# Designing a nanobody against an Fe-S metabolism associated domain

The nanobody covered a largely helical face of its target, an Fe-S metabolism associated domain-containing protein. This surface combined many acidic side chains with a patch of hydrophobic ones. All structures and binding outcomes here were computed predictions, and none was measured experimentally.

Target sequence: MISEALQDIIQELAEIEDRMERFEFIFDLADDVPELPLEAWSDDNRVKGCQSQAHLEVSLENNRVLLRGGADARLVQGLMGLLALGMHDQPLAVARAMTVDHIKEAGVLNSLTPSRSNGVRTMFDMITQRLEAMSDGE

Starting nanobody: EVQLVESGGGLVQAGGSLRLSCAASGSDVRRLLTRWYRQAPGKQRELVASILSTGYTNYVDSVKGRFTISRDNAENTLYLQMNSLKPEDTAVYYCWDLVVRNNYGHYWGQGTQVTVSS

Residues are numbered sequentially along each chain, not by an antibody scheme. Initially, the binder's CDR1 loop lay across target Ile9, Phe25 and Leu29 and the neighbouring acids, CDR2 reached toward target Ile16 and Glu21, and CDR3 met target Glu4, Ala5 and Asp8. Every edit was to the binder, and each trial began from the incumbent, the best design up to that point.

## 1. Asn103 to Ser

In summary, Asn103 to Ser was a large predicted setback. This CDR3 asparagine had no stable contact with the target, and the variant could not be placed with confidence, so the contacts did not explain the loss. The starting design remained the incumbent.

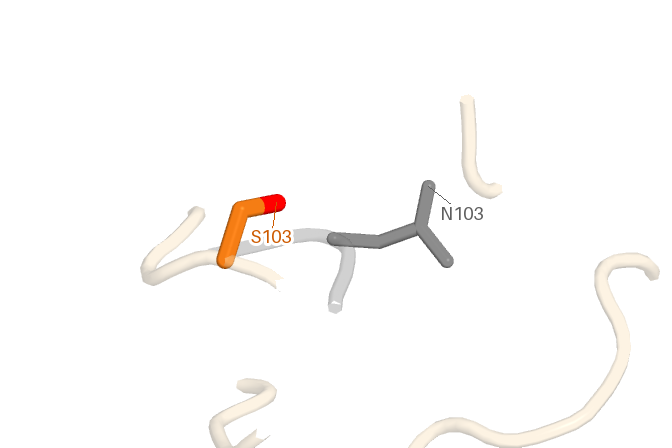
Asn103 to Ser, overlaid on the earlier pose, with the old side chain gray, the new one orange and no target residue (blue in other close-ups) near enough to draw. Here and below, any dashes link polar atoms that lie close in one sampled model; the text counts only contacts that most of the models share.

## 2. Tyr56 to His

Changing Tyr56 to His made the nanobody a stronger predicted binder. In CDR2, tyrosine had rested against target Ile16 and Glu21. Histidine kept the Ile16 contact and hydrogen-bonded to Glu21, suggesting that a smaller polar ring suited this acidic edge. The edit was carried forward.

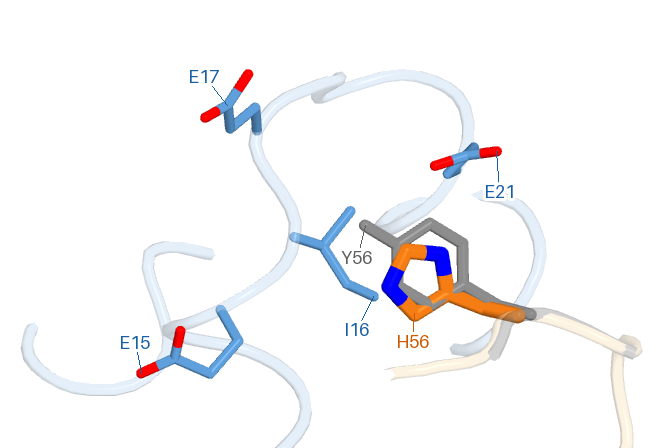
Tyr56 to His beside target Glu15, Ile16, Glu17 and Glu21.

## 3. His56 to Phe, Tyr104 to Phe, His106 to Glu

As modelled, His56 to Phe, Tyr104 to Phe and His106 to Glu appeared to leave binding far worse. The original side chains had hydrogen-bonded to target Glu21, the Asp32 backbone and Asp8, respectively. Phenylalanine cannot donate such bonds, and glutamate would bring negative charge near target Glu4 and Asp8. No reliable pose emerged to support either explanation, and the edits were dropped.

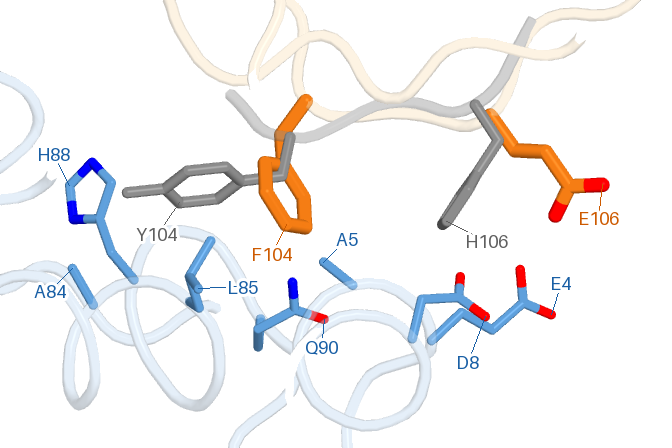
Tyr104 to Phe and His106 to Glu, overlaid on the earlier pose near target Glu4, Ala5, Asp8 and Leu85.

## 4. Val29 to Phe, Asn58 to Arg, Asn103 to Ser

Val29 to Phe, Asn58 to Arg and Asn103 to Ser registered as a predicted improvement on the incumbent. In CDR2, Asn58 had only grazed target Glu12 and Glu15, whereas the longer, positive arginine formed a salt bridge with Glu12 and lay against Glu15. Binder Ser103 hydrogen-bonded to target Asp89, while position 29 in CDR1 still made no lasting contact.

All three edits were kept, including the serine that had fared badly alone. The salt bridge plausibly helped, but its effect was not isolated.

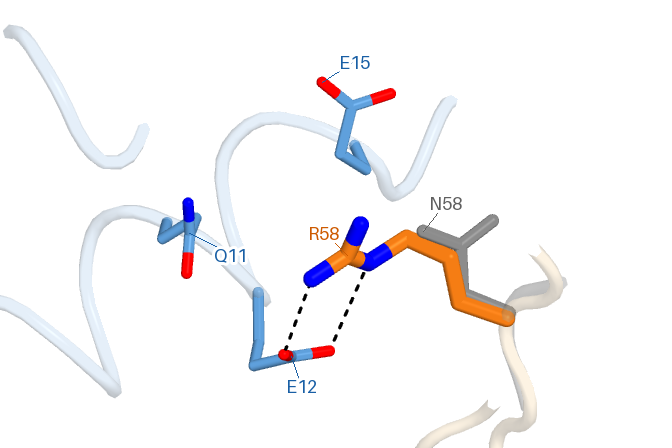
Asn58 to Arg beside target Gln11, Glu12 and Glu15.

## 5. Thr34 to Ser, Asn102 to Gly, Gly105 to Tyr

The short version for Thr34 to Ser, Asn102 to Gly and Gly105 to Tyr was better predicted binding. Position 34 in CDR1 had no persistent contact before or after. In CDR3, position 102 lost a backbone hydrogen bond to target His88, and Tyr105 only brushed target Asp89. These contacts did not account for the gain. The variant became the incumbent.

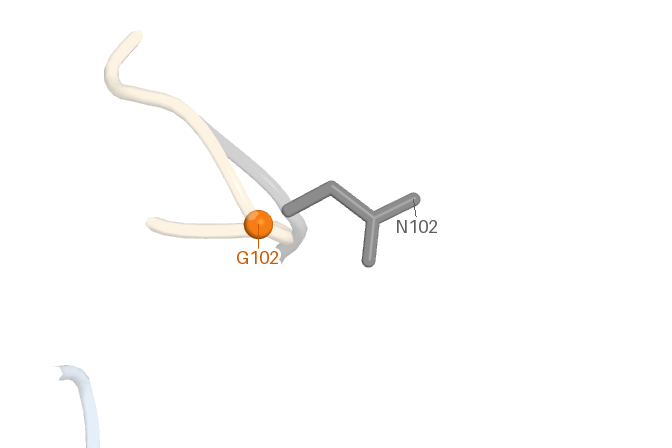
Asn102 to Gly, with no target residue near enough to draw.

## 6. Asp28 to Asn, Arg101 to Gly, His106 to Gly

Taken together, binder Asp28 to Asn, Arg101 to Gly and His106 to Gly were predicted to be neutral. Neither of the first two positions steadily touched the target in the incumbent or the variant. Gly106 gave up histidine's contacts with target Glu4, Ala5 and Asp8, perhaps offset by new ones such as a hydrogen bond from binder Tyr105 to target Asp89. The incumbent stayed.

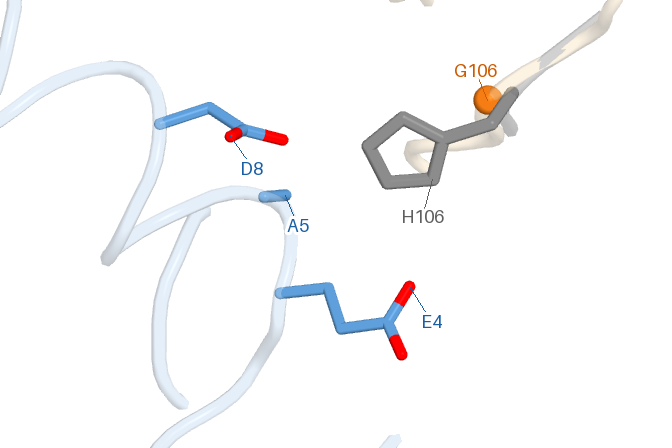
His106 to Gly beside target Glu4, Ala5 and Asp8.

## 7. Leu32 to Ile, Ser53 to Asn, Ser103 to Asn

Introducing Leu32 to Ile, Ser53 to Asn and Ser103 to Asn left a weaker predicted binder. In CDR1, leucine had spanned target Ile9, Phe25 and Leu29, but isoleucine, which branches nearer the backbone, reached only Phe25. Asn53 in CDR2 lost serine's hydrogen bond to target Asp28. Asn103 still bonded to target Asp89, making the first two edits the likelier causes. None was kept.

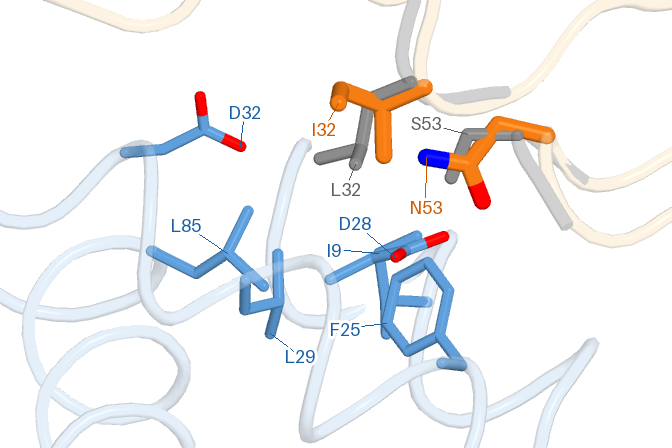
Leu32 to Ile and Ser53 to Asn near target Ile9, Phe25, Asp28 and Leu29.

## 8. Leu32 to Glu

In the model, Leu32 to Glu appeared to make the nanobody far worse at binding. Glutamate still touched target Phe25, but lost Ile9 and Leu29 and sat close to the like-charged target Asp32. Poorer hydrophobic packing and repulsion probably both contributed. This single edit, which was discarded, showed how sensitive the position was.

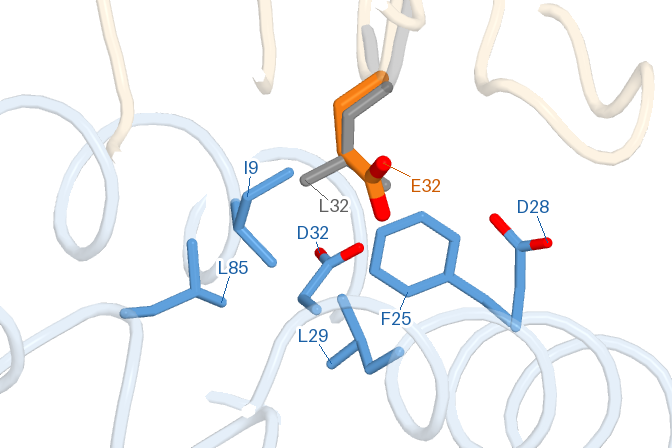
Leu32 to Glu among target Ile9, Phe25, Leu29 and Asp32.

## 9. Thr54 to Tyr, Gly102 to Arg, Tyr104 to Ile

Thr54 to Tyr, Gly102 to Arg and Tyr104 to Ile marked a large predicted regression from the incumbent. In CDR2, the bulkier Tyr54 kept target Phe25 but traded Glu24 and Asp28 for Ile16 and Glu21. Binder Tyr104 had covered target Ala5, Ala84 and Leu85, of which isoleucine retained only Leu85. Position 102 remained marginal. Either packing change could have been costly, and the edits were dropped.

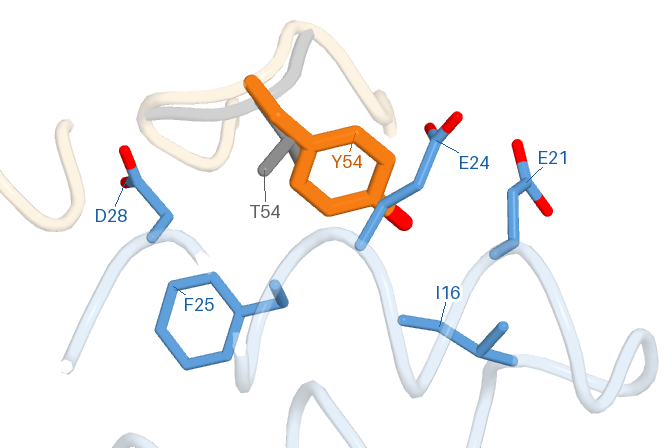
Thr54 to Tyr near target Ile16, Glu21, Glu24, Phe25 and Asp28.

## 10. Leu32 to Phe, Leu33 to Gln, Leu52 to Ile

In short, Leu32 to Phe, Leu33 to Gln and Leu52 to Ile gave far worse expected binding. Between them, these CDR1 and CDR2 leucines had covered target Asp8, Ile9, Glu12, Phe25 and Leu29. Altering their shape and polarity may have spoiled a close fit, although the variant had no dependable pose to inspect. The incumbent stood.

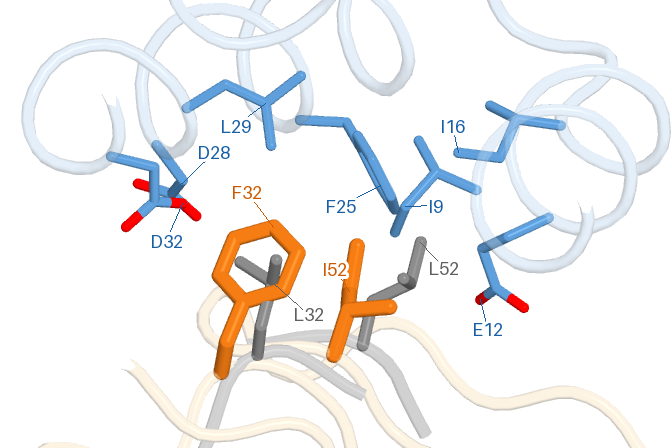
Leu32 to Phe and Leu52 to Ile near target Ile9, Glu12, Phe25 and Leu29.

## 11. Thr54 to Tyr, Arg58 to His, Tyr104 to Pro

Thr54 to Tyr, Arg58 to His and Tyr104 to Pro added up to a large computed setback. This time Tyr54 preserved threonine's contacts and also reached target Ile16. However, His58 lost the salt bridge to target Glu12, and Pro104 kept target Ala5 without Ala84 or Leu85. Those losses offered the readiest explanation, though neither was tested alone. Nothing was carried forward.

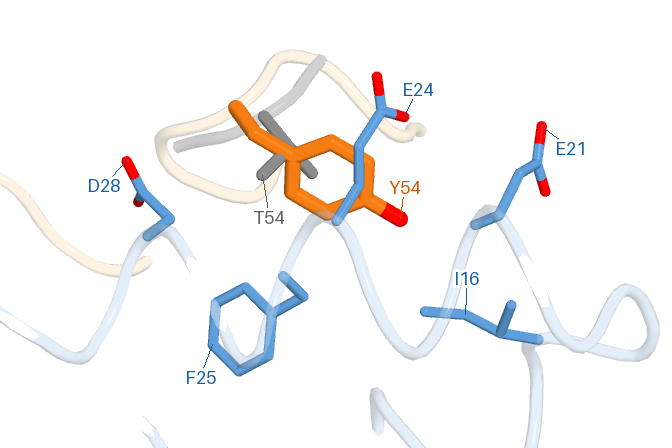
Thr54 to Tyr beside target Ile16, Glu24, Phe25 and Asp28.

## 12. Ser50 to Gly, Trp96 to Phe, Tyr104 to Ile

Swapping Ser50 to Gly, Trp96 to Phe and Tyr104 to Ile produced a much weaker predicted binder. Ser50 in CDR2 had hydrogen-bonded to target Glu12, Trp96 in CDR3 had leaned on target Asp8, and Tyr104 had covered target Ala5, Ala84 and Leu85. None of the smaller replacements held a consistent contact, suggesting that too much interacting surface had been removed. The edits were discarded.

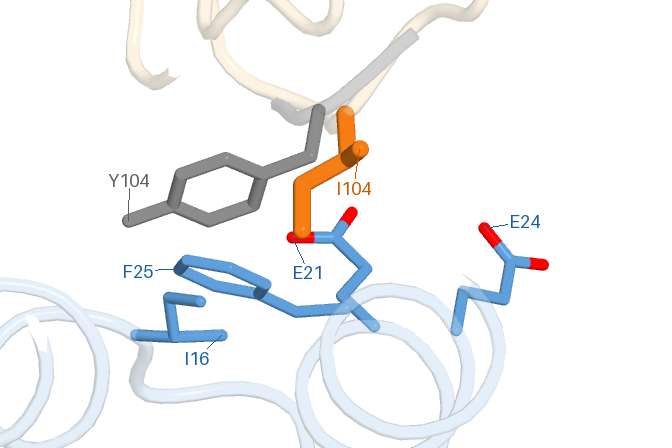
Tyr104 to Ile, with the old binder overlaid on the new pose, near target Ile16, Glu21, Glu24 and Phe25.

## 13. Arg30 to His, Ser53 to Tyr, Ser103 to Asn

Arg30 to His, Ser53 to Tyr and Ser103 to Asn appeared to worsen modelled binding. Arg30 in CDR1 had formed salt bridges with target Asp28 and Asp32, whereas the shorter, mostly neutral histidine only hydrogen-bonded to Asp32. Tyr53 rested on target Asp28 without serine's hydrogen bond, and Asn103 retained target Asp89. Poorer pairing around target Asp28 was a plausible cause. The incumbent was retained.

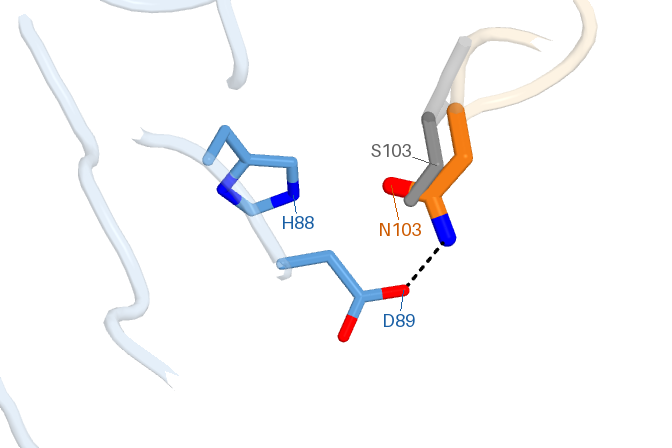
Ser103 to Asn beside target His88 and Asp89.

## 14. Ser50 to Ala

Ser50 to Ala registered essentially no predicted change from the incumbent. Alanine lost the hydrogen bond to target Glu12 and only skimmed that residue. The hydroxyl therefore seemed dispensable, perhaps because binder Arg35 and Arg58 already engaged the same carboxylate. The edit was not adopted.

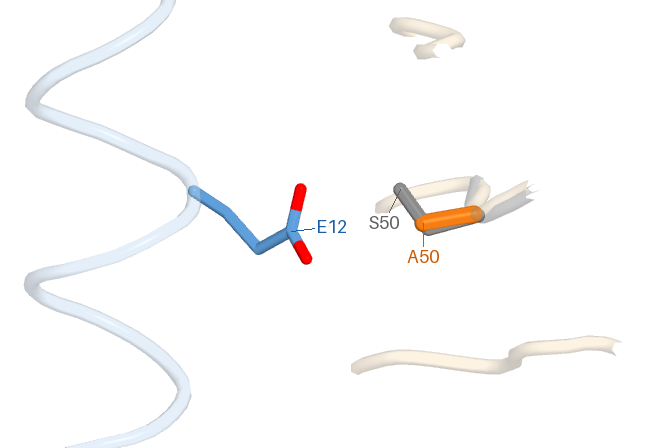
Ser50 to Ala beside target Glu12.

## 15. Leu32 to Lys, Ser50 to His, Val100 to His

Put briefly, Leu32 to Lys, Ser50 to His and Val100 to His meant far worse predicted binding. Lysine left target Ile9, Phe25 and Leu29 to form salt bridges with target Asp28 and Asp32, while binder Arg30 lost its own bridge to Asp28. His50 and His100 hydrogen-bonded to target Glu12 and the Asp32 backbone, respectively. The new polar contacts apparently could not replace the hydrophobic packing, and the edits were dropped.

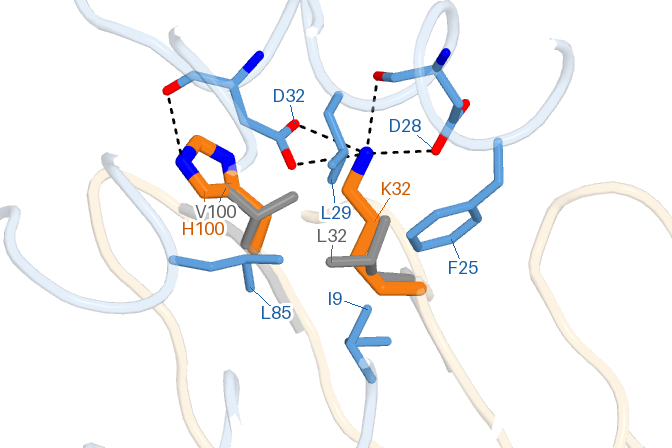
Leu32 to Lys and Val100 to His near target Ile9, Phe25, Asp28, Leu29 and Asp32.

## 16. Asp28 to Asn, Arg31 to Ile, His106 to Arg

Overall, binder Asp28 to Asn, Arg31 to Ile and His106 to Arg were a neutral change in the predictions. Neither CDR1 position engaged the target consistently. Arg106 formed salt bridges with target Glu4 and Asp8, but binder Leu32 lost contact with target Ile9 and Phe25, so gains and losses may have cancelled. The incumbent stayed.

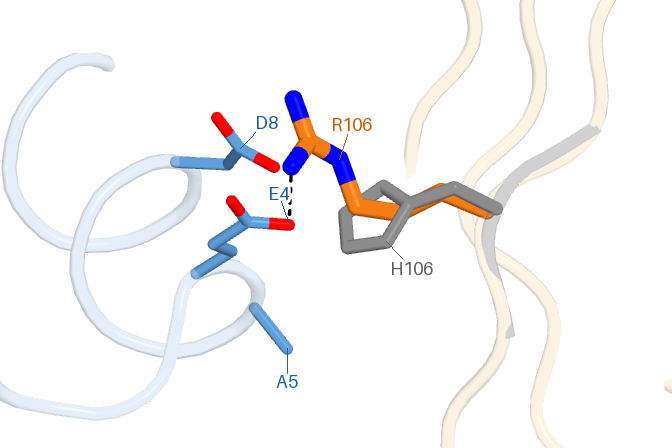
His106 to Arg beside target Glu4, Ala5 and Asp8.

## The resulting design

The best design came from trial 5 and was predicted to bind far better than the start. It carried Val29 to Phe, Thr34 to Ser, Tyr56 to His, Asn58 to Arg, Asn102 to Gly, Asn103 to Ser and Gly105 to Tyr.

Final nanobody: EVQLVESGGGLVQAGGSLRLSCAASGSDFRRLLSRWYRQAPGKQRELVASILSTGHTRYVDSVKGRFTISRDNAENTLYLQMNSLKPEDTAVYYCWDLVVRGSYYHYWGQGTQVTVSS

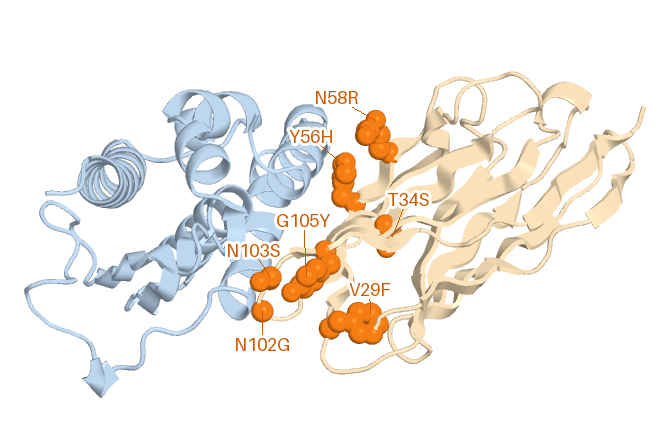
The final complex, with the target pale blue, the binder pale orange and side chains that differ from the start as orange spheres.

## What this target wants from a binder

The predictions favored a closely fitted hydrophobic centre, with binder Leu32, Leu33, Leu52 and Leu98 over the patch around target Ile9, Phe25 and Leu29. Every variant replacing Leu32 fared worse, as did every variant replacing binder Tyr104, although that tyrosine was never changed alone.

Around this centre, they favored positive charges and hydrogen-bond donors facing the target's acids: Arg30 and Ser53 at target Asp28, Arg35 and Arg58 at target Glu12, and His56 at target Glu21. Only His56 was isolated as an improvement. Binder position 50 tolerated alanine, and position 106 tolerated glycine or arginine alongside other edits.

The predictions argued against charge at binder position 32, even when it made salt bridges. More tentatively, they also disfavored bulky rings at positions 53 and 54, histidine in place of Arg30 or Arg58, and smaller side chains at position 104.